Interviewer: Which surface does this minibinder cover on its target, a rhodanese domain-containing protein from Streptococcus?

The target sequence is MRKGSTILLLVIGVVSLFTYRYLRNVTEKEEKKVVHQQSLGPVETNIKWSDASKDAQTYRIRFDQVVAAVKNGAKCYDVRSFLEYQLGHVSIAEHYSLTTLRKGEFPAVVYEVPIYLYGSDSISSAQAAKLLRDEGFLYVYDLGSVEQIKAIGARLNEWW

The starting binder is SLSAKEREELAMPRVIELNEELKPEVAREAPGFTREDFSEIHTIALAEAKKTPGEVEGFETYLRVYMEEVRRRRAARA

In silico complex, binder last:
């Protein structure tokens, strides 16, 4: 059944959603595989804490702990641009950009869910963390820049 | 009226397709390029793409500029 411009948008989106649903299912299956393998692989134990973010230093957050937390329902957010996220991100990370947070759109999870996040630099990651904390999220951990999460054991699936 | 997440979801199938098209094209057109070559090309393409609003349009700009730079460097080496 068709309704003006809404039906036109749905028709344009139906083919994209079918392809997206298929590719998302394949990607989601591979992400679960990678998360499981990371949990069973070597644990990074020789962290140079001065290279890590302030929160990671304060709480002694290793990346294998973030992986374990996400398996238990925590969220890891990449707050960089959509483009940067698609060109390479931490495998367990979902995209939730700083720009989106500034517009007042927040993750649809309860405030008790722990949130780990990283950005393109420590200033942008700190701004994202502040916005989440001001919204009412109770457990927000700013892991800093891409370079700072690499220091605690994260790997990005960089395209280039 | 669409949320940012909804716009990203609508863009994702096209973005995935574009990304998968790029890989074999780079392999075909950039034999002998070093990791430093690809890092430099990436930096150029990303900077230009960030000027382009739109989720898909940004990727299209990235891919276009990336391949333009690959071809330019290949031609300079010929």
């Amino acid at each position: 059944m068709r309704k003006g411009s809404t039906i036109l948008l749905l028709v344009i989106g139906v083919v994209s959603l079918f392809t997206y649903r298929y590719l998302r299912n394949v990607t989601e299956k591979e992400e679960k595989k990678v998360v499981h393998q990371q949990s069973l692989g070597p644990v990074e134990t020789n962290i140079k804490w001065s290279d890590a973010s302030k929160d990671a230093q304060t709480y002694r957050i290793r990346f294998d702990q973030v992986v374990a937390a996400v398996k238990n329902g925590a969220k890891c957010y990449d707050v960089r641009s959509f483009l940067e996220y698609q060109l390479g991100h931490v495998s367990i990370a979902e995209h939730y950009s700083l720009t989106t947070l500034r517009k007042g759109e927040f993750p649809a999870v309860v405030y008790e869910v722990p949130i780990y996040l990283y950005g393109s630099d420590s200033i942008s990651s700190a701004q994202a963390a502040k916005l989440l904390r001001d919204e009412g999220f109770l457990y927000v951990y700013d892991l800093g820049s891409v370079e700072q999460i690499k220091a605690i054991g994260a790997r990005l699936n960089e395209w280039w | 009226s669409l949320s940012a997440k909804e716009r990203e979801e609508l863009a994702m199938p096209r973005v995935i397709e574009l990304n998968e098209e790029l890989k074999p094209e780079v392999a075909r057109e950039a034999p002998g390029f070093t990791r430093e070559d690809f890092s430099e090309i990436h930096t150029i393409a990303l900077a230009e793409a960030k000027k382009t609003p739109g989720e898909v349009e940004g990727f299209e700009t990235y891919l276009r500029v990336y391949m333009e730079e690959v071809r330019r460097r290949r031609a300079a080496r010929a």

Designer: Its three helices cover a helical patch including target Phe82, Leu83, Glu84 and Leu87, plus loops bearing His95, Trp159 and Trp160. All structures and binding effects here are computed, and none has been checked by experiment.

Interviewer: With that binder as the reference, what about tyrosine in place of both Lys5 and Lys50?

Designer: Predicted affinity is lower. In helix 1, position 5 loses its hydrogen bond to the target's His95 backbone and its packing against Tyr96. In helix 2, position 50 trades a salt bridge with target Glu84 for contact with Leu83. Either loss could matter.

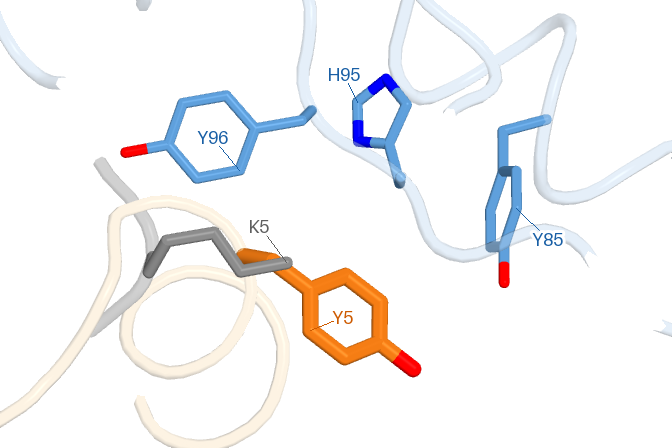
Tyrosine (orange) in place of Lys5 (gray), with target Tyr85, His95 and Tyr96 in blue. In every panel, a dashed line is a polar contact in that particular model; only those that persist from model to model count as bonds in the text.

Interviewer: Serine in place of Leu10 and valine in place of Pro13, in helix 1?

Designer: The design underperforms in silico. Position 10 loses its glancing contacts, and Val13 keeps target Tyr20 but not Ser16. Binder Met12 also leaves target Phe82 and Gln86, which may contribute.

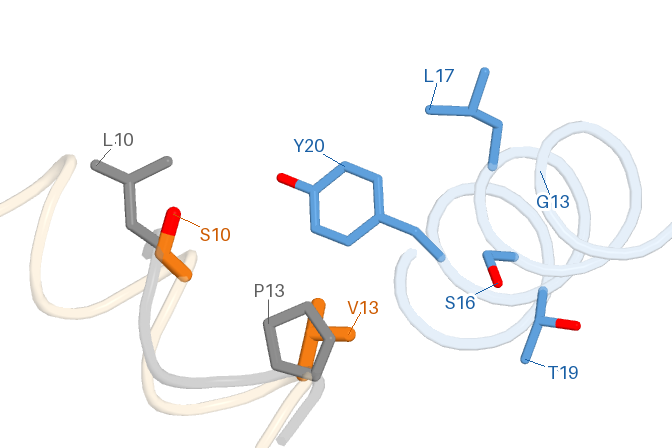
Serine in place of Leu10 and valine in place of Pro13, near target Ser16 and Tyr20.

Interviewer: Lysine in place of Ser3 and phenylalanine in place of Ala11?

Designer: The modelled interaction gets much weaker, with no reliable pose. Ser3, in a loop, only grazes target Glu105, whereas Ala11 in helix 1 lies against target Phe82, where a ring may not fit.

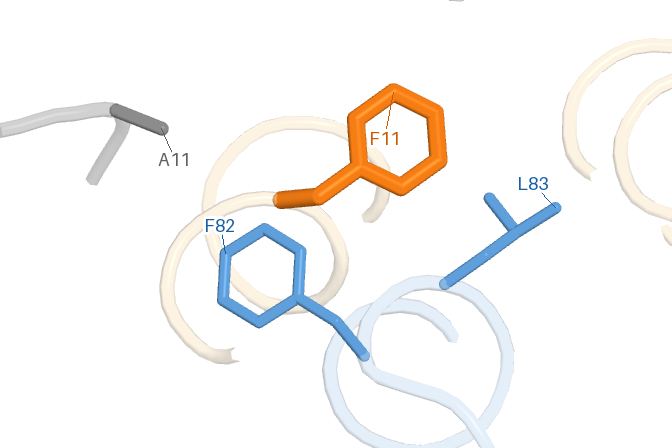
Phenylalanine in place of Ala11, overlaid near target Phe82 and Leu83.

Interviewer: Phenylalanine in place of both His42 and Gly58?

Designer: Predicted affinity is far lower, and the binder's placement is uncertain. In the reference, His42 in helix 2 meets target Trp160, and Gly58 in helix 3 skims target Leu83. Either new ring might crowd its neighbours.

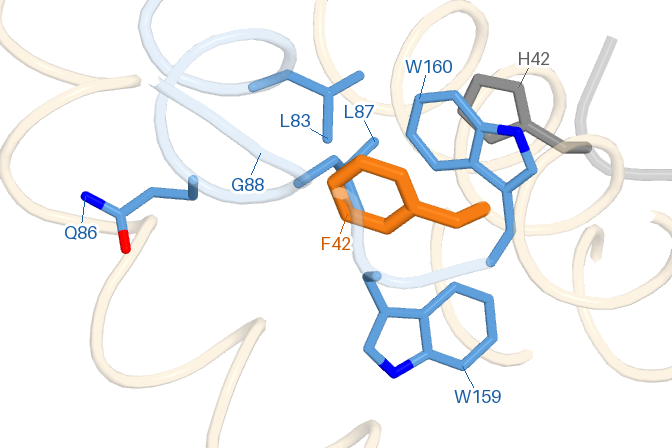
Phenylalanine in place of His42, overlaid near target Leu87, Trp159 and Trp160.

Interviewer: Leucine in place of Glu55 and arginine in place of Tyr62, in helix 3?

Designer: This underperforms badly in silico, without a dependable pose. Glu55 normally rests on target Phe82, and Tyr62 on target Leu87 and Trp159, a nonpolar surface that plausibly disfavors arginine's charge.

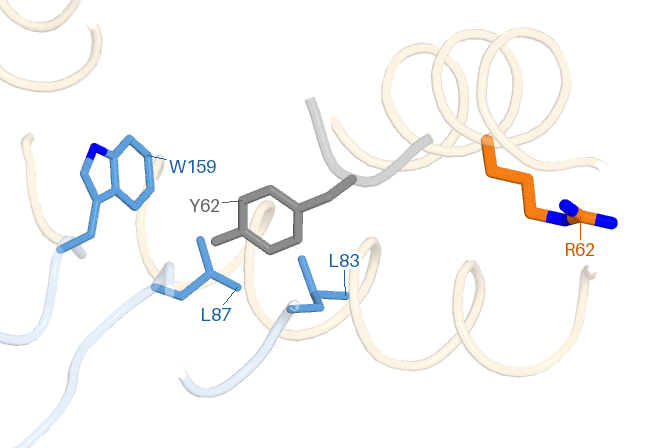
Arginine in place of Tyr62, overlaid near target Leu87 and Trp159.

Interviewer: Glutamate in place of Asn19, in helix 1?

Designer: That alone makes predicted affinity far lower, and no clear pose emerges. Asn19 only brushes target Gln86 and Trp159, so its contacts explain little, though burying a charge could be costly.

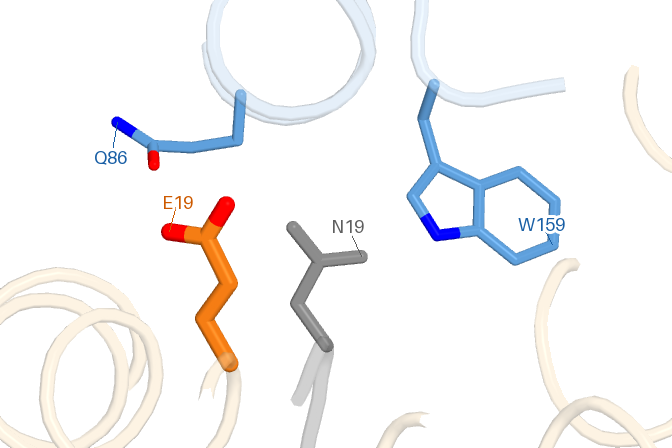
Glutamate in place of Asn19, overlaid near target Gln86 and Trp159.

Interviewer: Serine in place of Pro13 and tyrosine in place of His42?

Designer: The modelled interaction becomes far weaker, its geometry unresolved. Serine may forfeit proline's packing against target Ser16 and Tyr20, or tyrosine may fit poorly beside target Trp160.

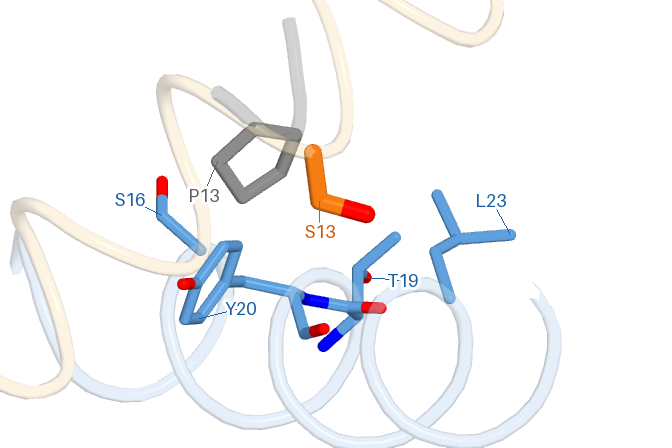
Serine in place of Pro13, overlaid near target Ser16 and Tyr20.

Interviewer: Methionine in place of Phe59, in helix 3?

Designer: This design outperforms in silico and becomes the reference. Both side chains contact target Leu83 and Leu87, but flexible methionine may fit those leucines more closely. Binder Lys5 also gains a backbone hydrogen bond to target Glu105.

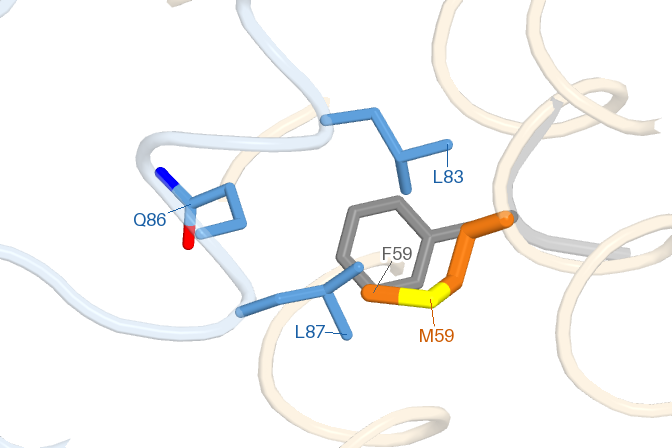
Methionine in place of Phe59, with target Leu83 and Leu87.

Interviewer: Lysine in place of Glu8 and methionine in place of Glu55?

Designer: Predicted affinity is much lower, with no trustworthy pose. Both glutamates lie against target Phe82 in the reference, and Glu8 in helix 1 hydrogen-bonds to target His95. Reversing its charge could disrupt that bond, though neither mutation is isolated.

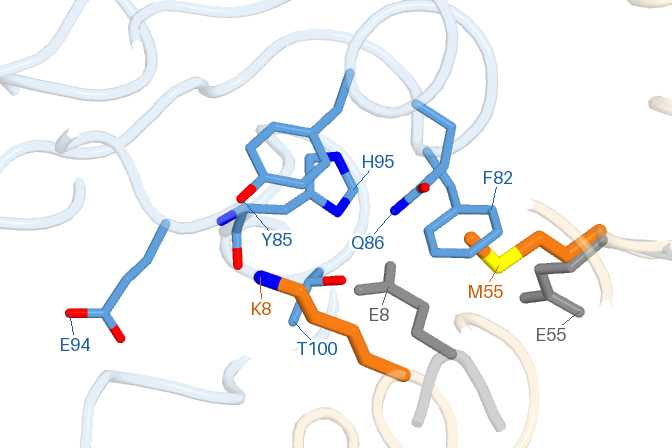
Lysine in place of Glu8 and methionine in place of Glu55, overlaid near target Phe82 and His95.

Interviewer: Asparagine in place of Gly58?

Designer: Predicted affinity is essentially unchanged, so the reference keeps glycine. Asparagine makes fuller contact with target Leu83, suggesting room for a modest side chain but little reward.

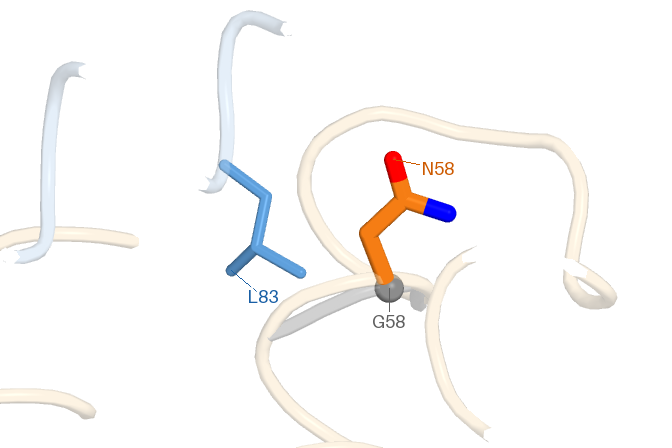
Asparagine in place of Gly58, beside target Leu83.

Interviewer: Tyrosine in place of Val15 and threonine in place of Tyr66?

Designer: The modelled interaction gets much weaker. Tyr15 in helix 1 touches target Leu83 as well as Phe82 and Gln86, and Thr66 in helix 3 still reaches target Trp159. However, the binder shifts, perhaps to accommodate the ring, and its Asn19 loses a hydrogen bond to Trp159.

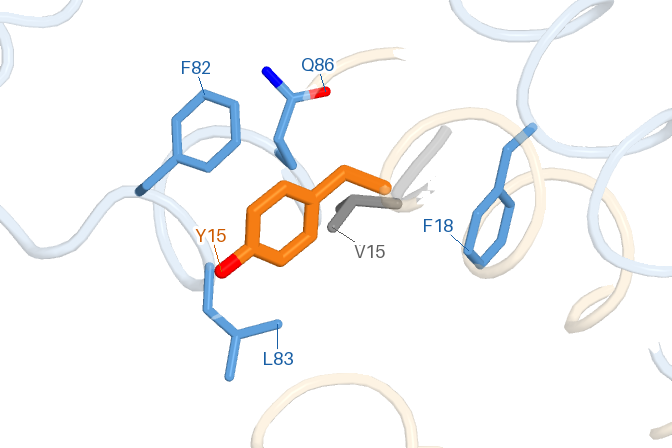
Tyrosine in place of Val15, with target Phe82, Leu83 and Gln86.

Interviewer: Valine in place of His42 and phenylalanine in place of Met59?

Designer: The pair underperforms by a wide margin in silico. Val42 retains target Trp160, but Phe59 holds only Leu83 of the two target leucines. The binder moves, drawing its Val15 off target Phe82 and Gln86, which probably loosens the central packing.

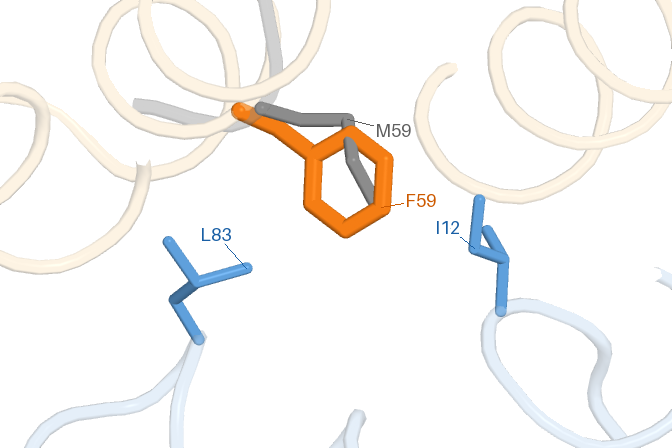
Phenylalanine in place of Met59, with target Ile12 and Leu83.

Interviewer: Isoleucine in place of Phe38 and tyrosine in place of Met59?

Designer: Predicted affinity is far lower, and the binder cannot be placed reliably. Phe38 in helix 2 scarcely reaches target Trp160, while Met59 sits against target Leu83 and Leu87, where tyrosine's hydroxyl might lack a partner.

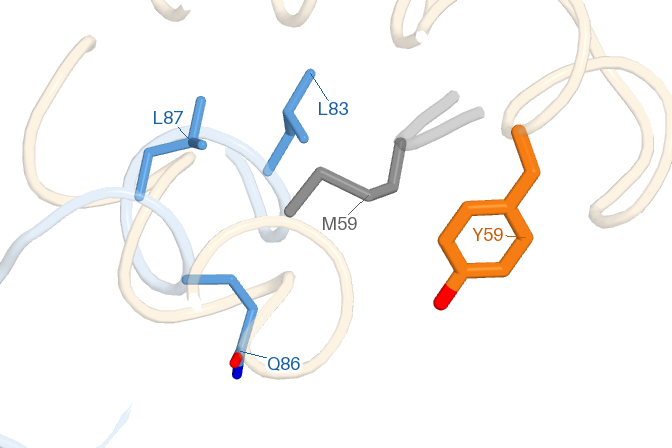
Tyrosine in place of Met59, overlaid near target Leu83 and Leu87.

Interviewer: Methionine in place of Asn19 and valine in place of His42?

Designer: The modelled interaction is much weaker, without a settled pose. In this reference, Asn19 hydrogen-bonds to target Trp159 and the Gln86 backbone, which methionine cannot mimic. Valine beside target Trp160 may add to the cost.

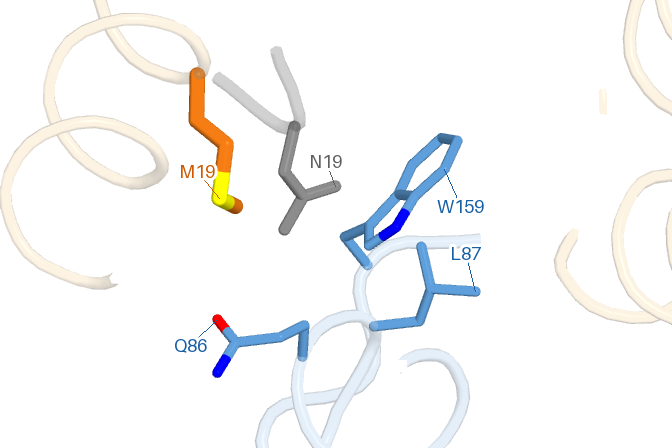
Methionine in place of Asn19, overlaid near target Gln86 and Trp159.

Interviewer: Tyrosine in place of Phe38?

Designer: It greatly underperforms in silico. The faint contact with target Trp160 disappears and the binder shifts, losing packing from its Lys50 to target Glu84 and its Tyr66 to target Trp159. The added hydroxyl may disturb a nonpolar site.

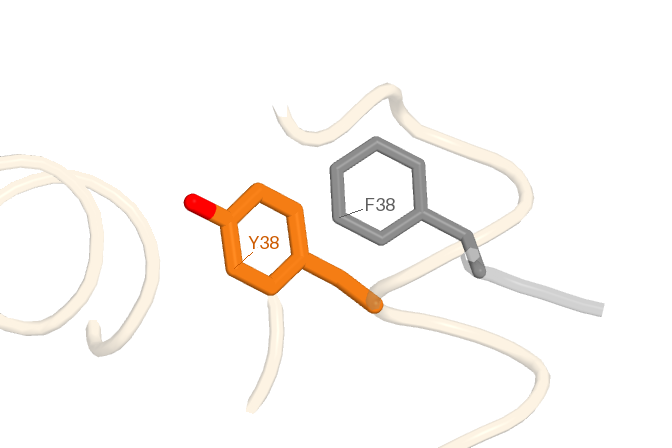
Tyrosine in place of Phe38, with no target residue close enough to show.

Interviewer: Leucine in place of Phe38 and arginine in place of Lys50?

Designer: The modelled interaction gets much stronger, making this the reference. Leu38 nestles against target Trp159 and Trp160, apparently fitting better than a ring, while Arg50 preserves the salt bridge to target Glu84. Binder Glu8 gains a hydrogen bond to target Ser97, and binder Arg7 no longer sits near the like-charged target Lys103. Neither mutation can be credited alone.

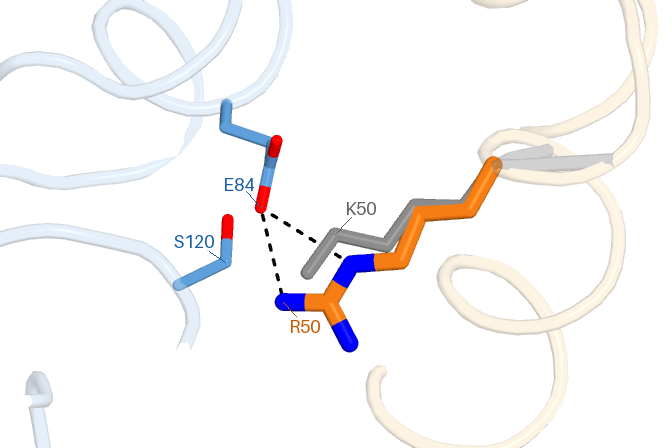
Arginine in place of Lys50, with target Glu84 and Ser120.

Interviewer: Serine in place of Met12, in helix 1?

Designer: Predicted affinity is much lower. Small, polar serine loses methionine's contact with target Phe82. The binder repositions, and its Ala4 and Lys5 lose hydrogen bonds to target Glu105 and His95, suggesting that Met12 anchors this helix.

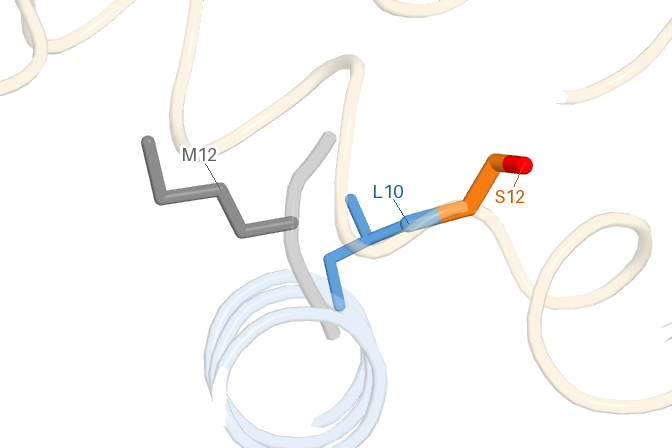
Serine in place of Met12, with target Leu10.

Interviewer: Leucine in place of Val15 and histidine in place of Arg50?

Designer: This design underperforms heavily in silico. Leu15 keeps target Phe82 and Gln86 but loses Leu83. His50 hydrogen-bonds to target Ser81 and touches Glu84, yet the salt bridge is gone, presumably because histidine is mostly uncharged.

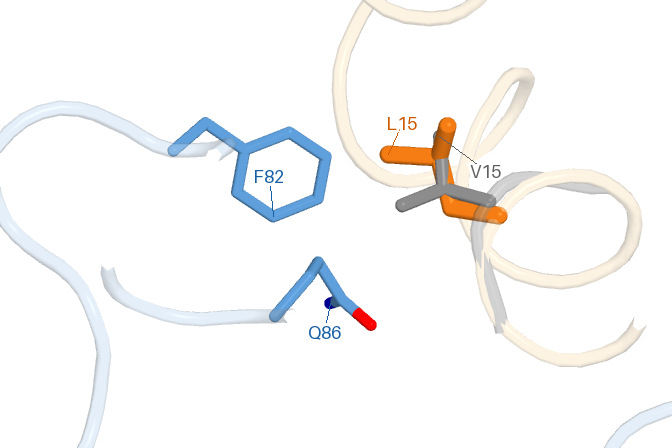
Leucine in place of Val15, with target Phe82 and Gln86.

Interviewer: Which design ranks highest overall?

Designer: The one carrying Leu38, Arg50 and Met59, with far higher predicted affinity than the start. Its sequence is SLSAKEREELAMPRVIELNEELKPEVAREAPGFTREDLSEIHTIALAEARKTPGEVEGMETYLRVYMEEVRRRRAARA

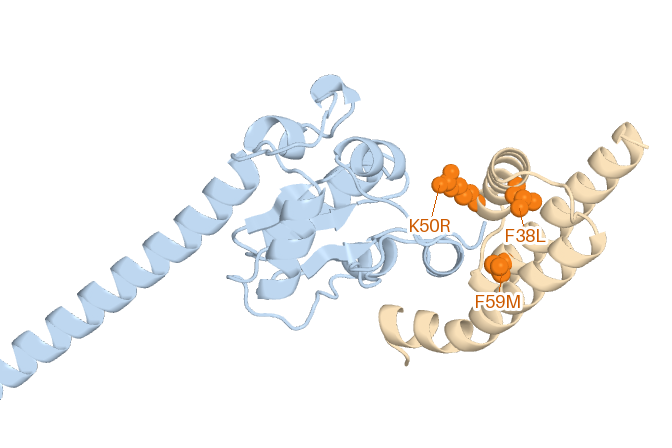
The final complex, with the target pale blue, the binder pale orange and its Leu38, Arg50 and Met59 side chains as orange spheres.

Interviewer: What does this target want from a binder?

Designer: The predictions favor aliphatic side chains over the target's Phe82, Leu83 and Leu87, supplied by binder Met12, Val15 and Met59, with Tyr62 alongside. Around target Trp159 and Trp160, they favor largely nonpolar packing from binder Leu22, Val26 and Leu38, with His42 retained. The preferred polar links are a positive charge at binder position 50 facing target Glu84, the neutral amide of binder Asn19 at the target's Gln86 backbone, and hydrogen bonds from binder Ala4, Lys5 and Glu8 to the target stretch from His95 to Glu105.

On what to avoid, single mutations argue against serine at binder position 12, glutamate at 19 and tyrosine at 38. Larger rings at 11, 15 and 42 also look unfavorable, though that evidence comes only from paired mutations.